Q: The target is a bacterial TIGR03086 family protein, with this sequence: MTQQSMPNPAELYEAAVAQTRKFVAGVKADQMSAPTPCGEWNVQKLLGHINDATNYLTGFMGGSKPDIAAGQSALAAYDTITQAALASVKAAGAMEKKGPGPMGSETTGAQFTGLIFGDNLIHGWDVAKATGQDTAMDPKLVDACASMLEPTIEGGRSRGAFGSAVQPPPNASAQDKFLGMTGRKA

The starting minibinder is: MSAFDRMSESNRAFMILSGSGVPPDSPARDKVVEIRKDVIAKDPNLTDEEKEELYAEVERRRKRN

Predicted starting complex, target first:
């Protein structure tokens, strides 16, 4: 029985955090109520979700979730929360840690880091799209996330993590094909 | 302590992560509601009153704002 592992999921996660940071930094104050590609969330709620998912990674690794003061800017909150998660995934033994993942399945630190890498990367695009920023993502991150999701995406849809696949237009880029797999219209 | 905070850690993680990629017009939004309610119903830590509170919250999230 072969366990699937992410090639260096801590590095993928760190790179996604840095890319998404640029999109978070580009959110304007008057855009917080704008709709996003995520049906449950405007921009403010989506930024909150990104931070909540990040804190669960920190908690899985045994780290302390930071406190965020009321009124702190979205970027400052994002930085504080992601730096705690980055410290926790870089700790010795983090990738081999075992514990209960979503719905109780045994999960490794490598697997959970890969899950939150994908969450951060995809929602970074959602933030950029909702706020009118350039939505181009690093092709290496797109390819890594697509490879991770392709064998598991049907399970993710059945658990409510993604909508139905969207057929990309003719001549779609690799990024647009990836977005369609996640249920997004580029 | 909220009903959400009393849920098991694994179920809280699921509740946070589920629905995140589901677009506004997708029929998967109804599927997410069904899955969330099943997770709530099976949670080992919740009282019946806490389950009802969470079912109501899940229904509020179904609606776009």
């Amino acid at each position: 029985m072969t366990q699937q592992s992410m090639p260096n999921p801590a590095e993928l996660y760190e790179a996604a955090v840095a890319q998404t940071r640029k999109f978070v930094a580009g959110v304007k104050a008057d855009q917080m109520s704008a709709p996003t590609p995520c049906g449950e969330w405007n921009v403010q709620k989506l930024l909150g979700h990104i931070n909540d998912a990040t804190n669960y990674l920190t908690g899985f690794m045994g780290g302390s979730k930071p406190d965020i003061a009321a009124g702190q800017s979205a970027l400052a909150a994002y930085d504080t929360i992601t730096q705690a998660a980055l410290a926790s995934v870089k700790a010795a033994g983090a990738m081999e840690k075992k514990g209960p993942g979503p719905m109780g399945s045994e999960t490794t630190g490598a697997q959970f880091t890969g899950l939150i890498f994908g969450d951060n990367l995809i929602h970074g695009w959602d933030v950029a799209k909702a706020t009118g920023q350039d939505t181009a993502m690093d092709p290496k991150l797109v390819d890594a996330c697509a490879s991770m999701l392709e064998p598991t995406i049907e399970g993710g849809r059945s658990r409510g993590a993604f909508g139905s696949a969207v057929q990309p237009p003719p001549n779609a880029s690799a990024q647009d094909k990836f977005l369609g797999m996640t249920g997004r219209k580029a | 302590m909220s009903a959400f905070d009393r849920m098991s850690e694994s179920n809280r993680a699921f509740m946070i992560l589920s629905g995140s990629g589901v677009p506004p017009d997708s029929p998967a939004r109804d599927k997410v509601v069904e899955i969330r309610k099943d997770v709530i119903a099976k949670d080992p830590n919740l009282t019946d009153e806490e389950k009802e509170e969470l079912y109501a919250e899940v229904e509020r999230r179904r609606k776009r704002n």

A: All the structures and changes in binding discussed here are computed, not measured.

Q: Do Pro24Tyr and Lys31Tyr give this binder better affinity than the starting design has?

A: No, poorer predicted affinity. The binder's loop residue Pro24 packs against target Gly39, and Lys31, in its second helix, against target Ser158. With two tyrosines there is no reliable pose. Their rings may be too bulky, but the effects of the two cannot be separated.

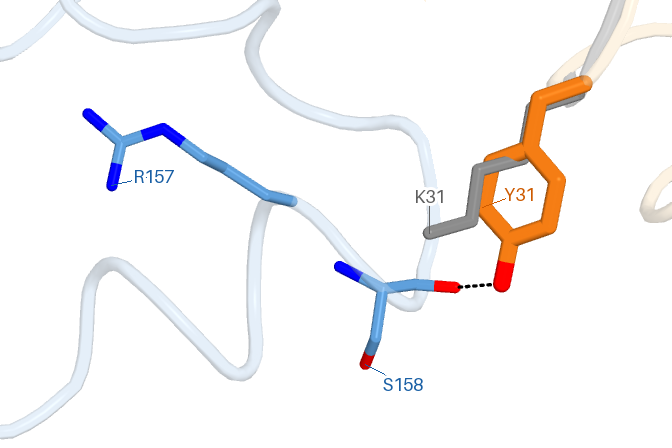
Lys31Tyr near target Arg157 and Ser158, with the old side chain in gray, the new one in orange and target residues in blue. Dashes in these pictures mark polar contacts in a single prediction; some don't hold up in repeat predictions, and the text doesn't count them.

Q: Weaker or stronger: the binder with Leu17His, Gly19Tyr and Arg29Leu?

A: Much weaker, by prediction. Leu17, in the binder's first helix, lightly contacts a partly hydrophobic patch including target Pro102 and Leu115. Loop residue Gly19 makes a backbone hydrogen bond with target Gly160, and Arg29, in the second helix, bonds to the backbone of target Gly39. The variant has no trustworthy placement; added polarity, loop crowding or the missing arginine could each contribute.

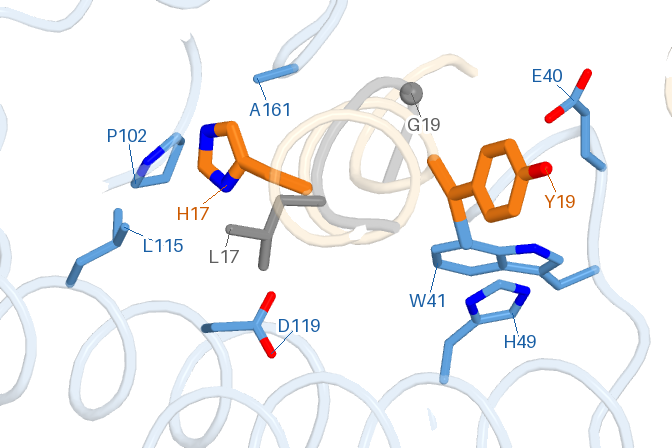
Leu17His and Gly19Tyr near target Trp41, Pro102, Leu115 and Asp119.

Q: What consequence do Ser20His, Gly21Leu and Ile35Glu have for binding?

A: Predicted binding becomes far weaker. In the binder's loop, Ser20 rests on target Trp41 and Gly21 pairs its backbone with target Ala161, while Ile35 in the second helix lies against target Arg159. The variant's position is uncertain. Enlarging two small loop residues may prevent a close approach, though the new charge could also matter.

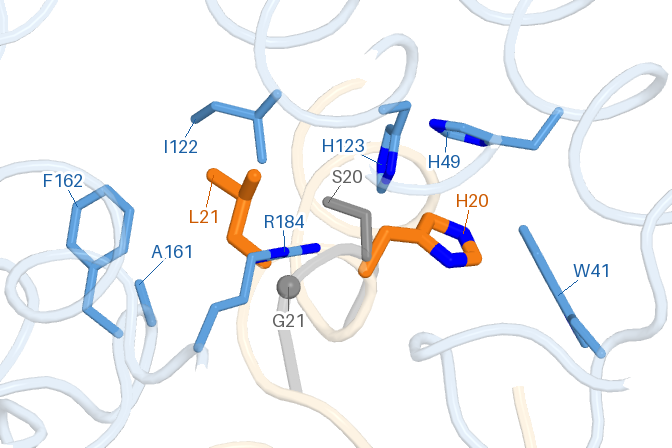
Ser20His and Gly21Leu near target Trp41, His123, Ala161 and Phe162.

Q: Would Ile16Gly make the binder better?

A: Probably not; predicted binding looks unchanged. Ile16, in the binder's first helix, packs on target Asp52 and Tyr56, and its backbone bonds to target His49. Glycine only grazes target Trp41 and His49, and the binder shifts. Its Ser10 and Phe14 leave target Met103, while Ser10 gains contacts with target Pro100 and Gly101, and Glu9 with target Gly59. These may offset the loss.

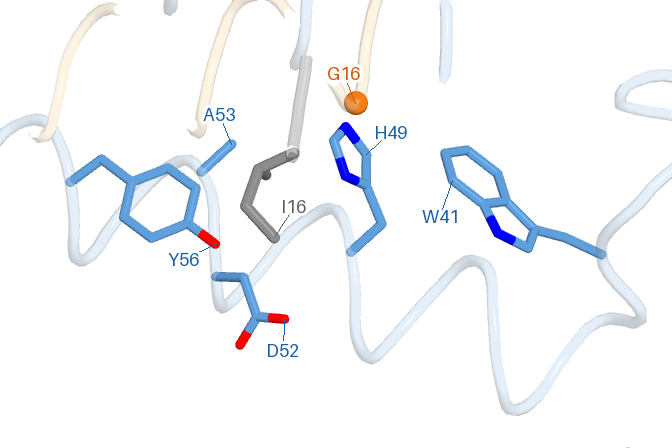
Ile16Gly near target His49, Asp52 and Tyr56.

Q: Does Ile16Arg reduce binding to the target?

A: Yes, it is predicted to reduce it. Arginine might be expected to pair with target Asp52, which the isoleucine touches, but no dependable pose emerges. Since glycine is tolerated, the trouble is more likely fitting a long, charged side chain here than losing the isoleucine.

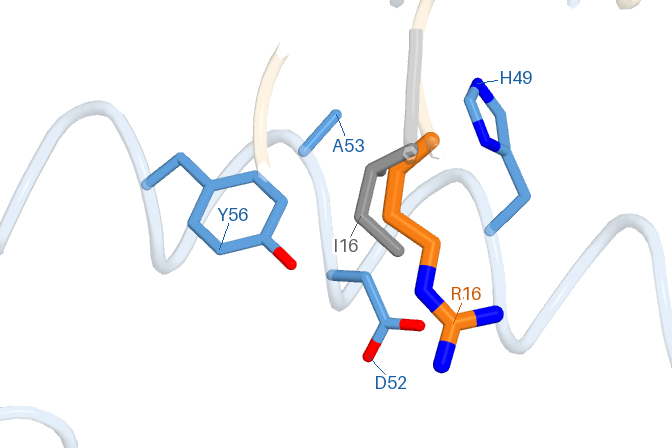
Ile16Arg near target His49, Asp52, Ala53 and Tyr56.

Q: Any binding penalty from Arg36Leu?

A: Yes, a large predicted penalty. Arg36, in the binder's second helix, forms a salt bridge with target Glu40. Leucine has no charge to offer, and the variant cannot be placed with confidence, suggesting that this pair helps anchor the helix.

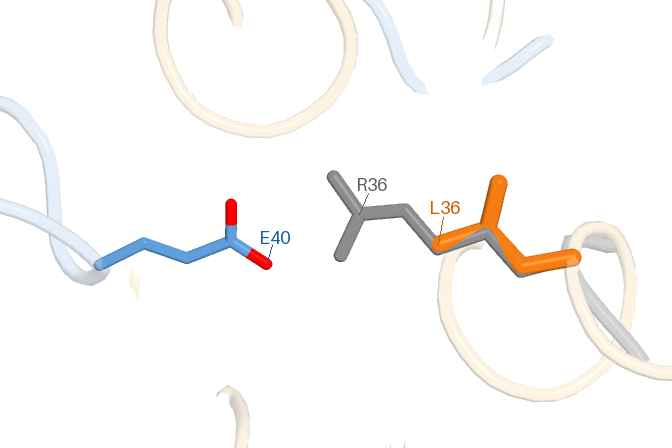
Arg36Leu near target Glu40, with the variant laid onto the earlier design's pose.

Q: Does Ser20Asn improve on the starting design's affinity?

A: No, predicted affinity is about equal. Asparagine keeps the serine's contact with target Trp41 and adds packing on target His123, a hydrogen bond to target Asp119 and a backbone bond to target Arg184. Binder Glu9 also gains a bond to target Tyr56. The cost of stripping water from a polar amide may cancel these gains.

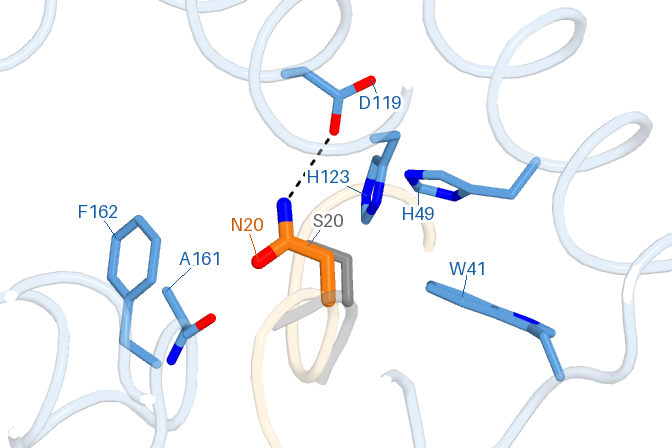
Ser20Asn near target Trp41, Asp119 and His123.

Q: Weaker or stronger: the binder with Arg12Lys and Ile16Leu?

A: Stronger in the prediction, so this becomes the current lead. Both sit in the first helix, facing target Tyr56. Lys12 touches that ring more lightly than arginine does, and Leu16 keeps the packing on target Asp52 and Tyr56 without the backbone bond to His49. Binder Ser10 trades target Met103 for a bond to the backbone of Gly104, and binder Glu9 gains a backbone bond to target Tyr56. The helix may sit more comfortably, but neither substitution can take the credit alone.

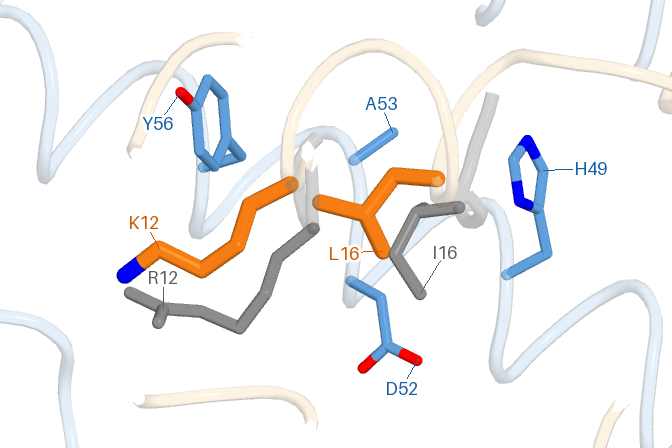
Arg12Lys and Ile16Leu near target His49, Asp52 and Tyr56.

Q: What do Glu9Val, Leu17Ile and Gly19Ser do to binding?

A: Predicted binding becomes much weaker than the current lead's. There, binder Glu9 in the first helix hydrogen-bonds to target Tyr56, Leu17 packs on target Pro102 and Leu115, and Gly19 bonds to target Gly160. No convincing pose remains. Valine and isoleucine branch close to the backbone, which suits a helix less well, and serine may restrict the loop.

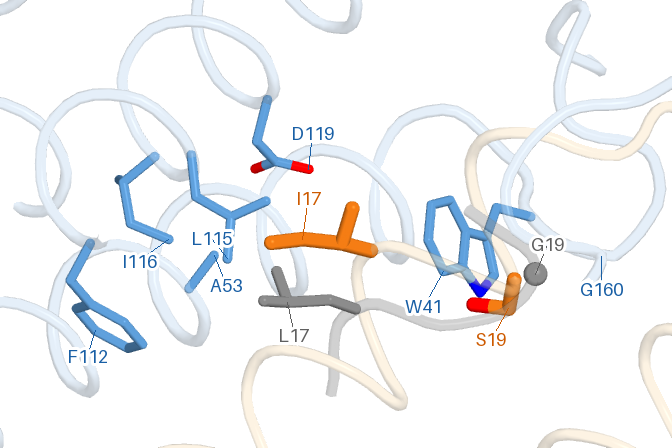
Leu17Ile and Gly19Ser near target Trp41, Leu115, Asp119 and Gly160.

Q: Would Glu9Ile alone make the binder better?

A: Probably not; it looks worse in the prediction. Isoleucine keeps the backbone bond to target Tyr56 and packs on target Pro100, but loses the glutamate's side-chain bond to Tyr56. A polar, helix-friendly residue seems to suit this position better.

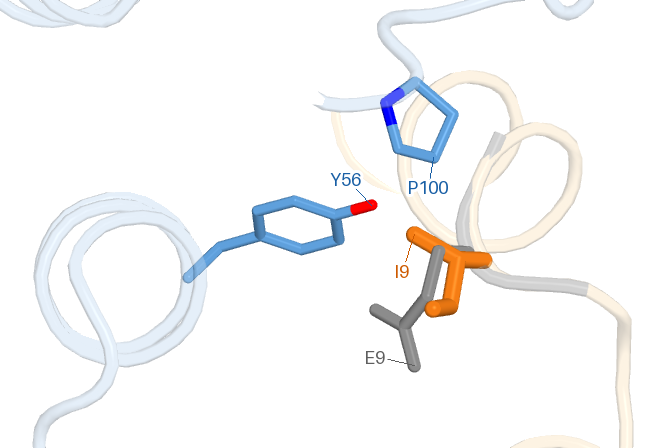
Glu9Ile near target Tyr56 and Pro100.

Q: Does Ser20Gly reduce binding?

A: No, it increases predicted binding, and it joins the current lead. The serine's packing on target Trp41 gives way to light contact with target Cys38, Trp41, His123, Ala161 and Arg184. Binder Arg64 also comes near target Lys45, an unfavorable pairing of like charges. The contacts do not explain the gain; perhaps glycine lets the loop bend with less strain.

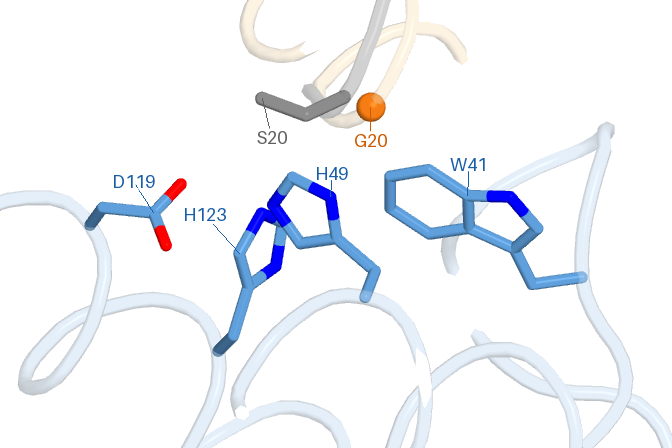
Ser20Gly near target Trp41, His49, Asp119 and His123.

Q: Any binding penalty from Ser18Thr and Lys31Phe?

A: Yes, a heavy one is predicted. Binder loop residue Ser18 only brushes target Glu40 and Gly160, and Lys31 lies against target Ser158. The variant has no well-defined pose. This echoes the earlier loss with an aromatic ring at position 31, but both come with a second substitution, so the ring is only a suspect.

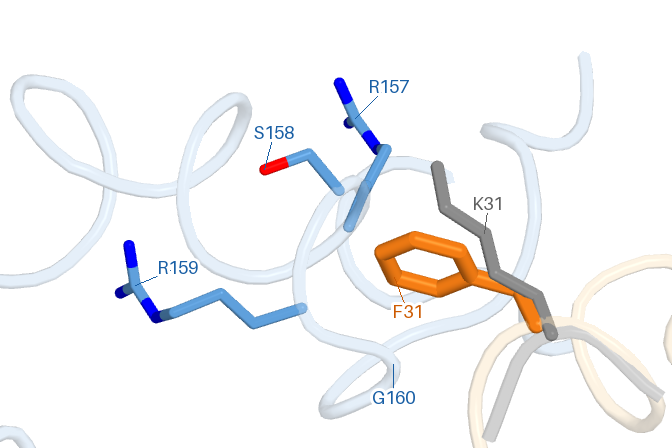
Lys31Phe near target Arg157, Ser158 and Arg159, with the variant laid onto the earlier design's pose.

Q: Do Gly19His and Gly21Asn give better affinity than the current lead has?

A: No, poorer computed affinity. His19 bonds to target Glu40 and packs on Trp41, but loses the backbone bond to Gly160. Asn21 keeps the backbone bond to target Gly163, loses the one to Ala161, and adds contacts with Phe162 and Arg184. Binder Leu17 also reaches target Phe112. The new contacts apparently cannot replace the glycines' close backbone pairing.

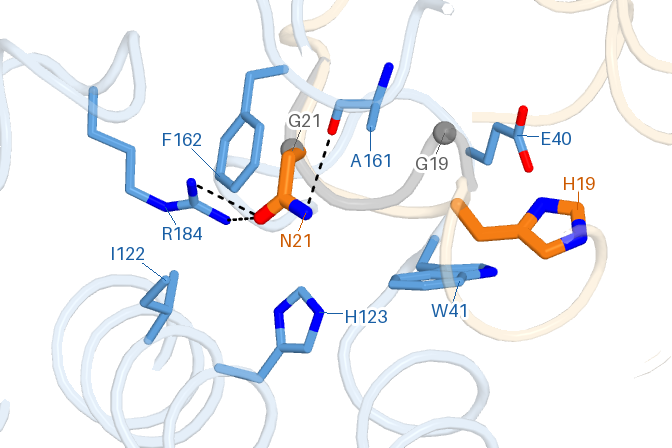
Gly19His and Gly21Asn near target Glu40, Trp41, Phe162 and Arg184.

Q: Weaker or stronger: the binder with Phe14Met, Leu17Val and Arg29Glu?

A: Far weaker, as modelled. Met14, in the first helix, keeps the phenylalanine's contacts with target Pro102 and Arg159. The shorter Val17 loses its packing on target Leu115, and Glu29 gives up the arginine's contact with target Gly39, possibly repelled by the neighboring Glu40. Binder Glu9 also swaps its bonds to target Tyr56 for packing, and Ala13 leaves target Pro102. The loss cannot be assigned to one substitution.

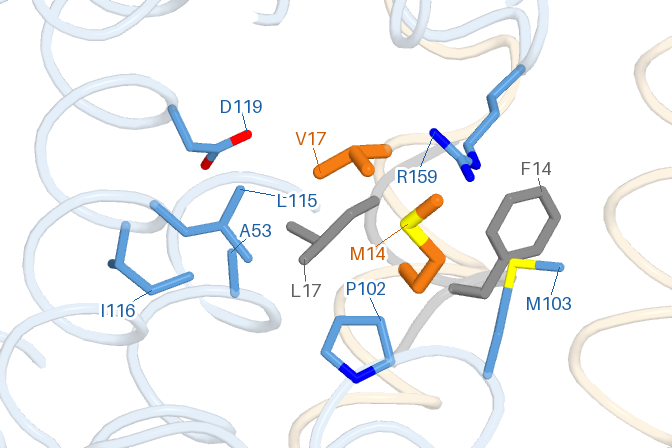
Phe14Met and Leu17Val near target Pro102, Leu115 and Arg159.

Q: What consequence does Pro23Tyr have for binding?

A: Predicted binding becomes much weaker. Pro23, in the binder's loop, has only glancing contacts, whereas tyrosine packs on target Pro37 and bonds to the backbone of target Lys185. Binder Gly20 gains a bond to target Arg184, but Ser10 loses its bond to target Gly101 and Arg29 its packing on target Gly39. Proline's rigidity may hold the loop in a shape that seats both helices.

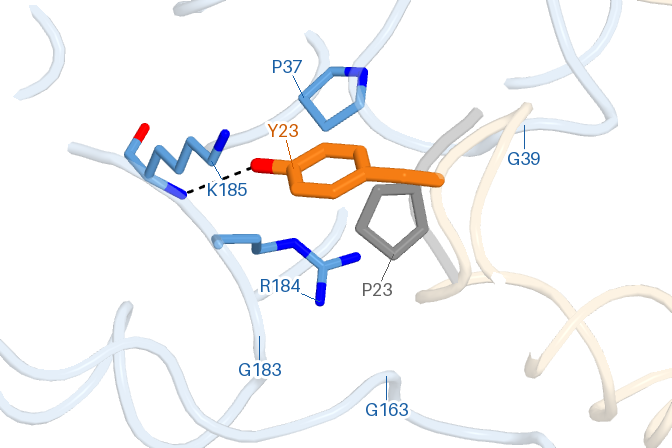
Pro23Tyr near target Pro37, Gly39 and Lys185.

Q: Would Ala13Ile, Val22Ile and Ile35Leu make the binder better?

A: Probably, yes: predicted binding improves, and all three enter the current lead. Ile13, in the first helix, keeps the alanine's contacts with target Tyr56 and Pro102 and adds Gly101. In the loop, Ile22 keeps the backbone bond to target Gly39 and packs on Phe162, which valine does not in the preceding lead. Leu35 stays against target Arg159, and binder Glu9 gains contact with target Pro100. Fuller hydrophobic packing is a plausible reason, though each substitution's share is unknown.

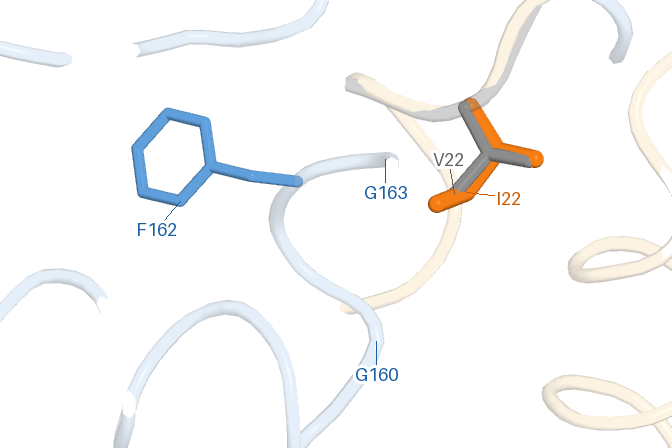
Val22Ile near target Gly160, Phe162 and Gly163.

Q: Does Ile22Thr reduce binding?

A: Yes, it reduces predicted binding. Threonine preserves the backbone bond to target Gly39 but loses the packing on target Phe162. It is branched like isoleucine, yet smaller and polar, which suggests that the ring prefers a hydrophobic partner.

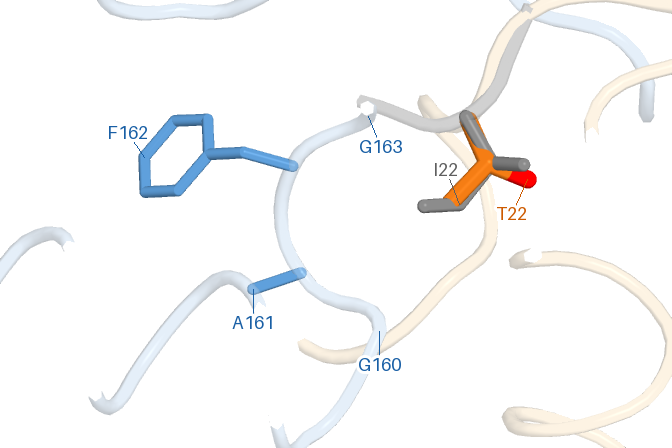
Ile22Thr near target Gly160, Ala161 and Phe162.

Q: Any binding penalty from Arg36Phe?

A: Yes, a large one in the prediction. The salt bridge to target Glu40 disappears, and phenylalanine finds no stable contact. Binder Phe14 gains target Pro102 and Ile22 moves from target Phe162 to Gly160, while Ile13 loses target Gly101 and Val32 loses target Gly160. Together with the leucine result, this points to a need for arginine's charge and reach.

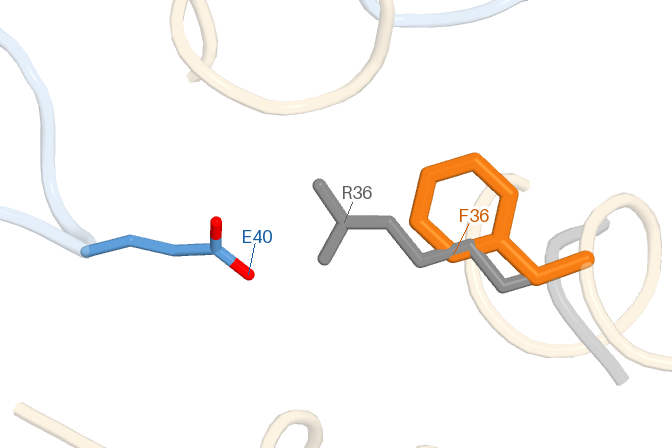
Arg36Phe near target Glu40.

Q: Which design comes out best overall?

A: The one carrying Arg12Lys, Ala13Ile, Ile16Leu, Ser20Gly, Val22Ile and Ile35Leu. It is predicted to bind far better than the start, with a confidently modelled interface, and its sequence is: MSAFDRMSESNKIFMLLSGGGIPPDSPARDKVVELRKDVIAKDPNLTDEEKEELYAEVERRRKRN

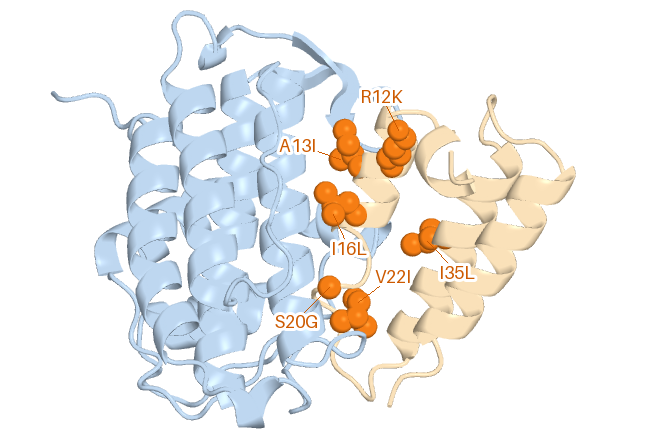
The whole final complex, with the target in pale blue, the binder in pale orange and side chains that differ from the start as orange spheres.

Q: What does this target want from a binder?

A: In the first helix, the predictions favor aliphatic side chains at binder positions 13, 16 and 17, against target Tyr56, Pro102 and Leu115. Phe14 lies on target Met103 and Arg159, and Ser10 bonds to the target backbone at Gly101 and Gly104. Glutamate is preferred to isoleucine at binder position 9, and arginine is best avoided at 16.

In the binder's loop, they favor glycines at 19 to 21, with backbone bonds to target Gly160, Ala161 and Gly163, a hydrophobic residue at 22 against target Phe162, and proline at 23. In the second helix, they favor Arg36 paired with target Glu40, while Arg29 holds target Gly39 and Val32 and Leu35 pack on target Gly160 and Arg159.

The predictions argue against hydrophobic replacements for binder Arg36 and against bulky additions to the loop, even ones that make new contacts. Evidence against aromatic rings at binder position 31 is less certain, since it comes only from combined substitutions.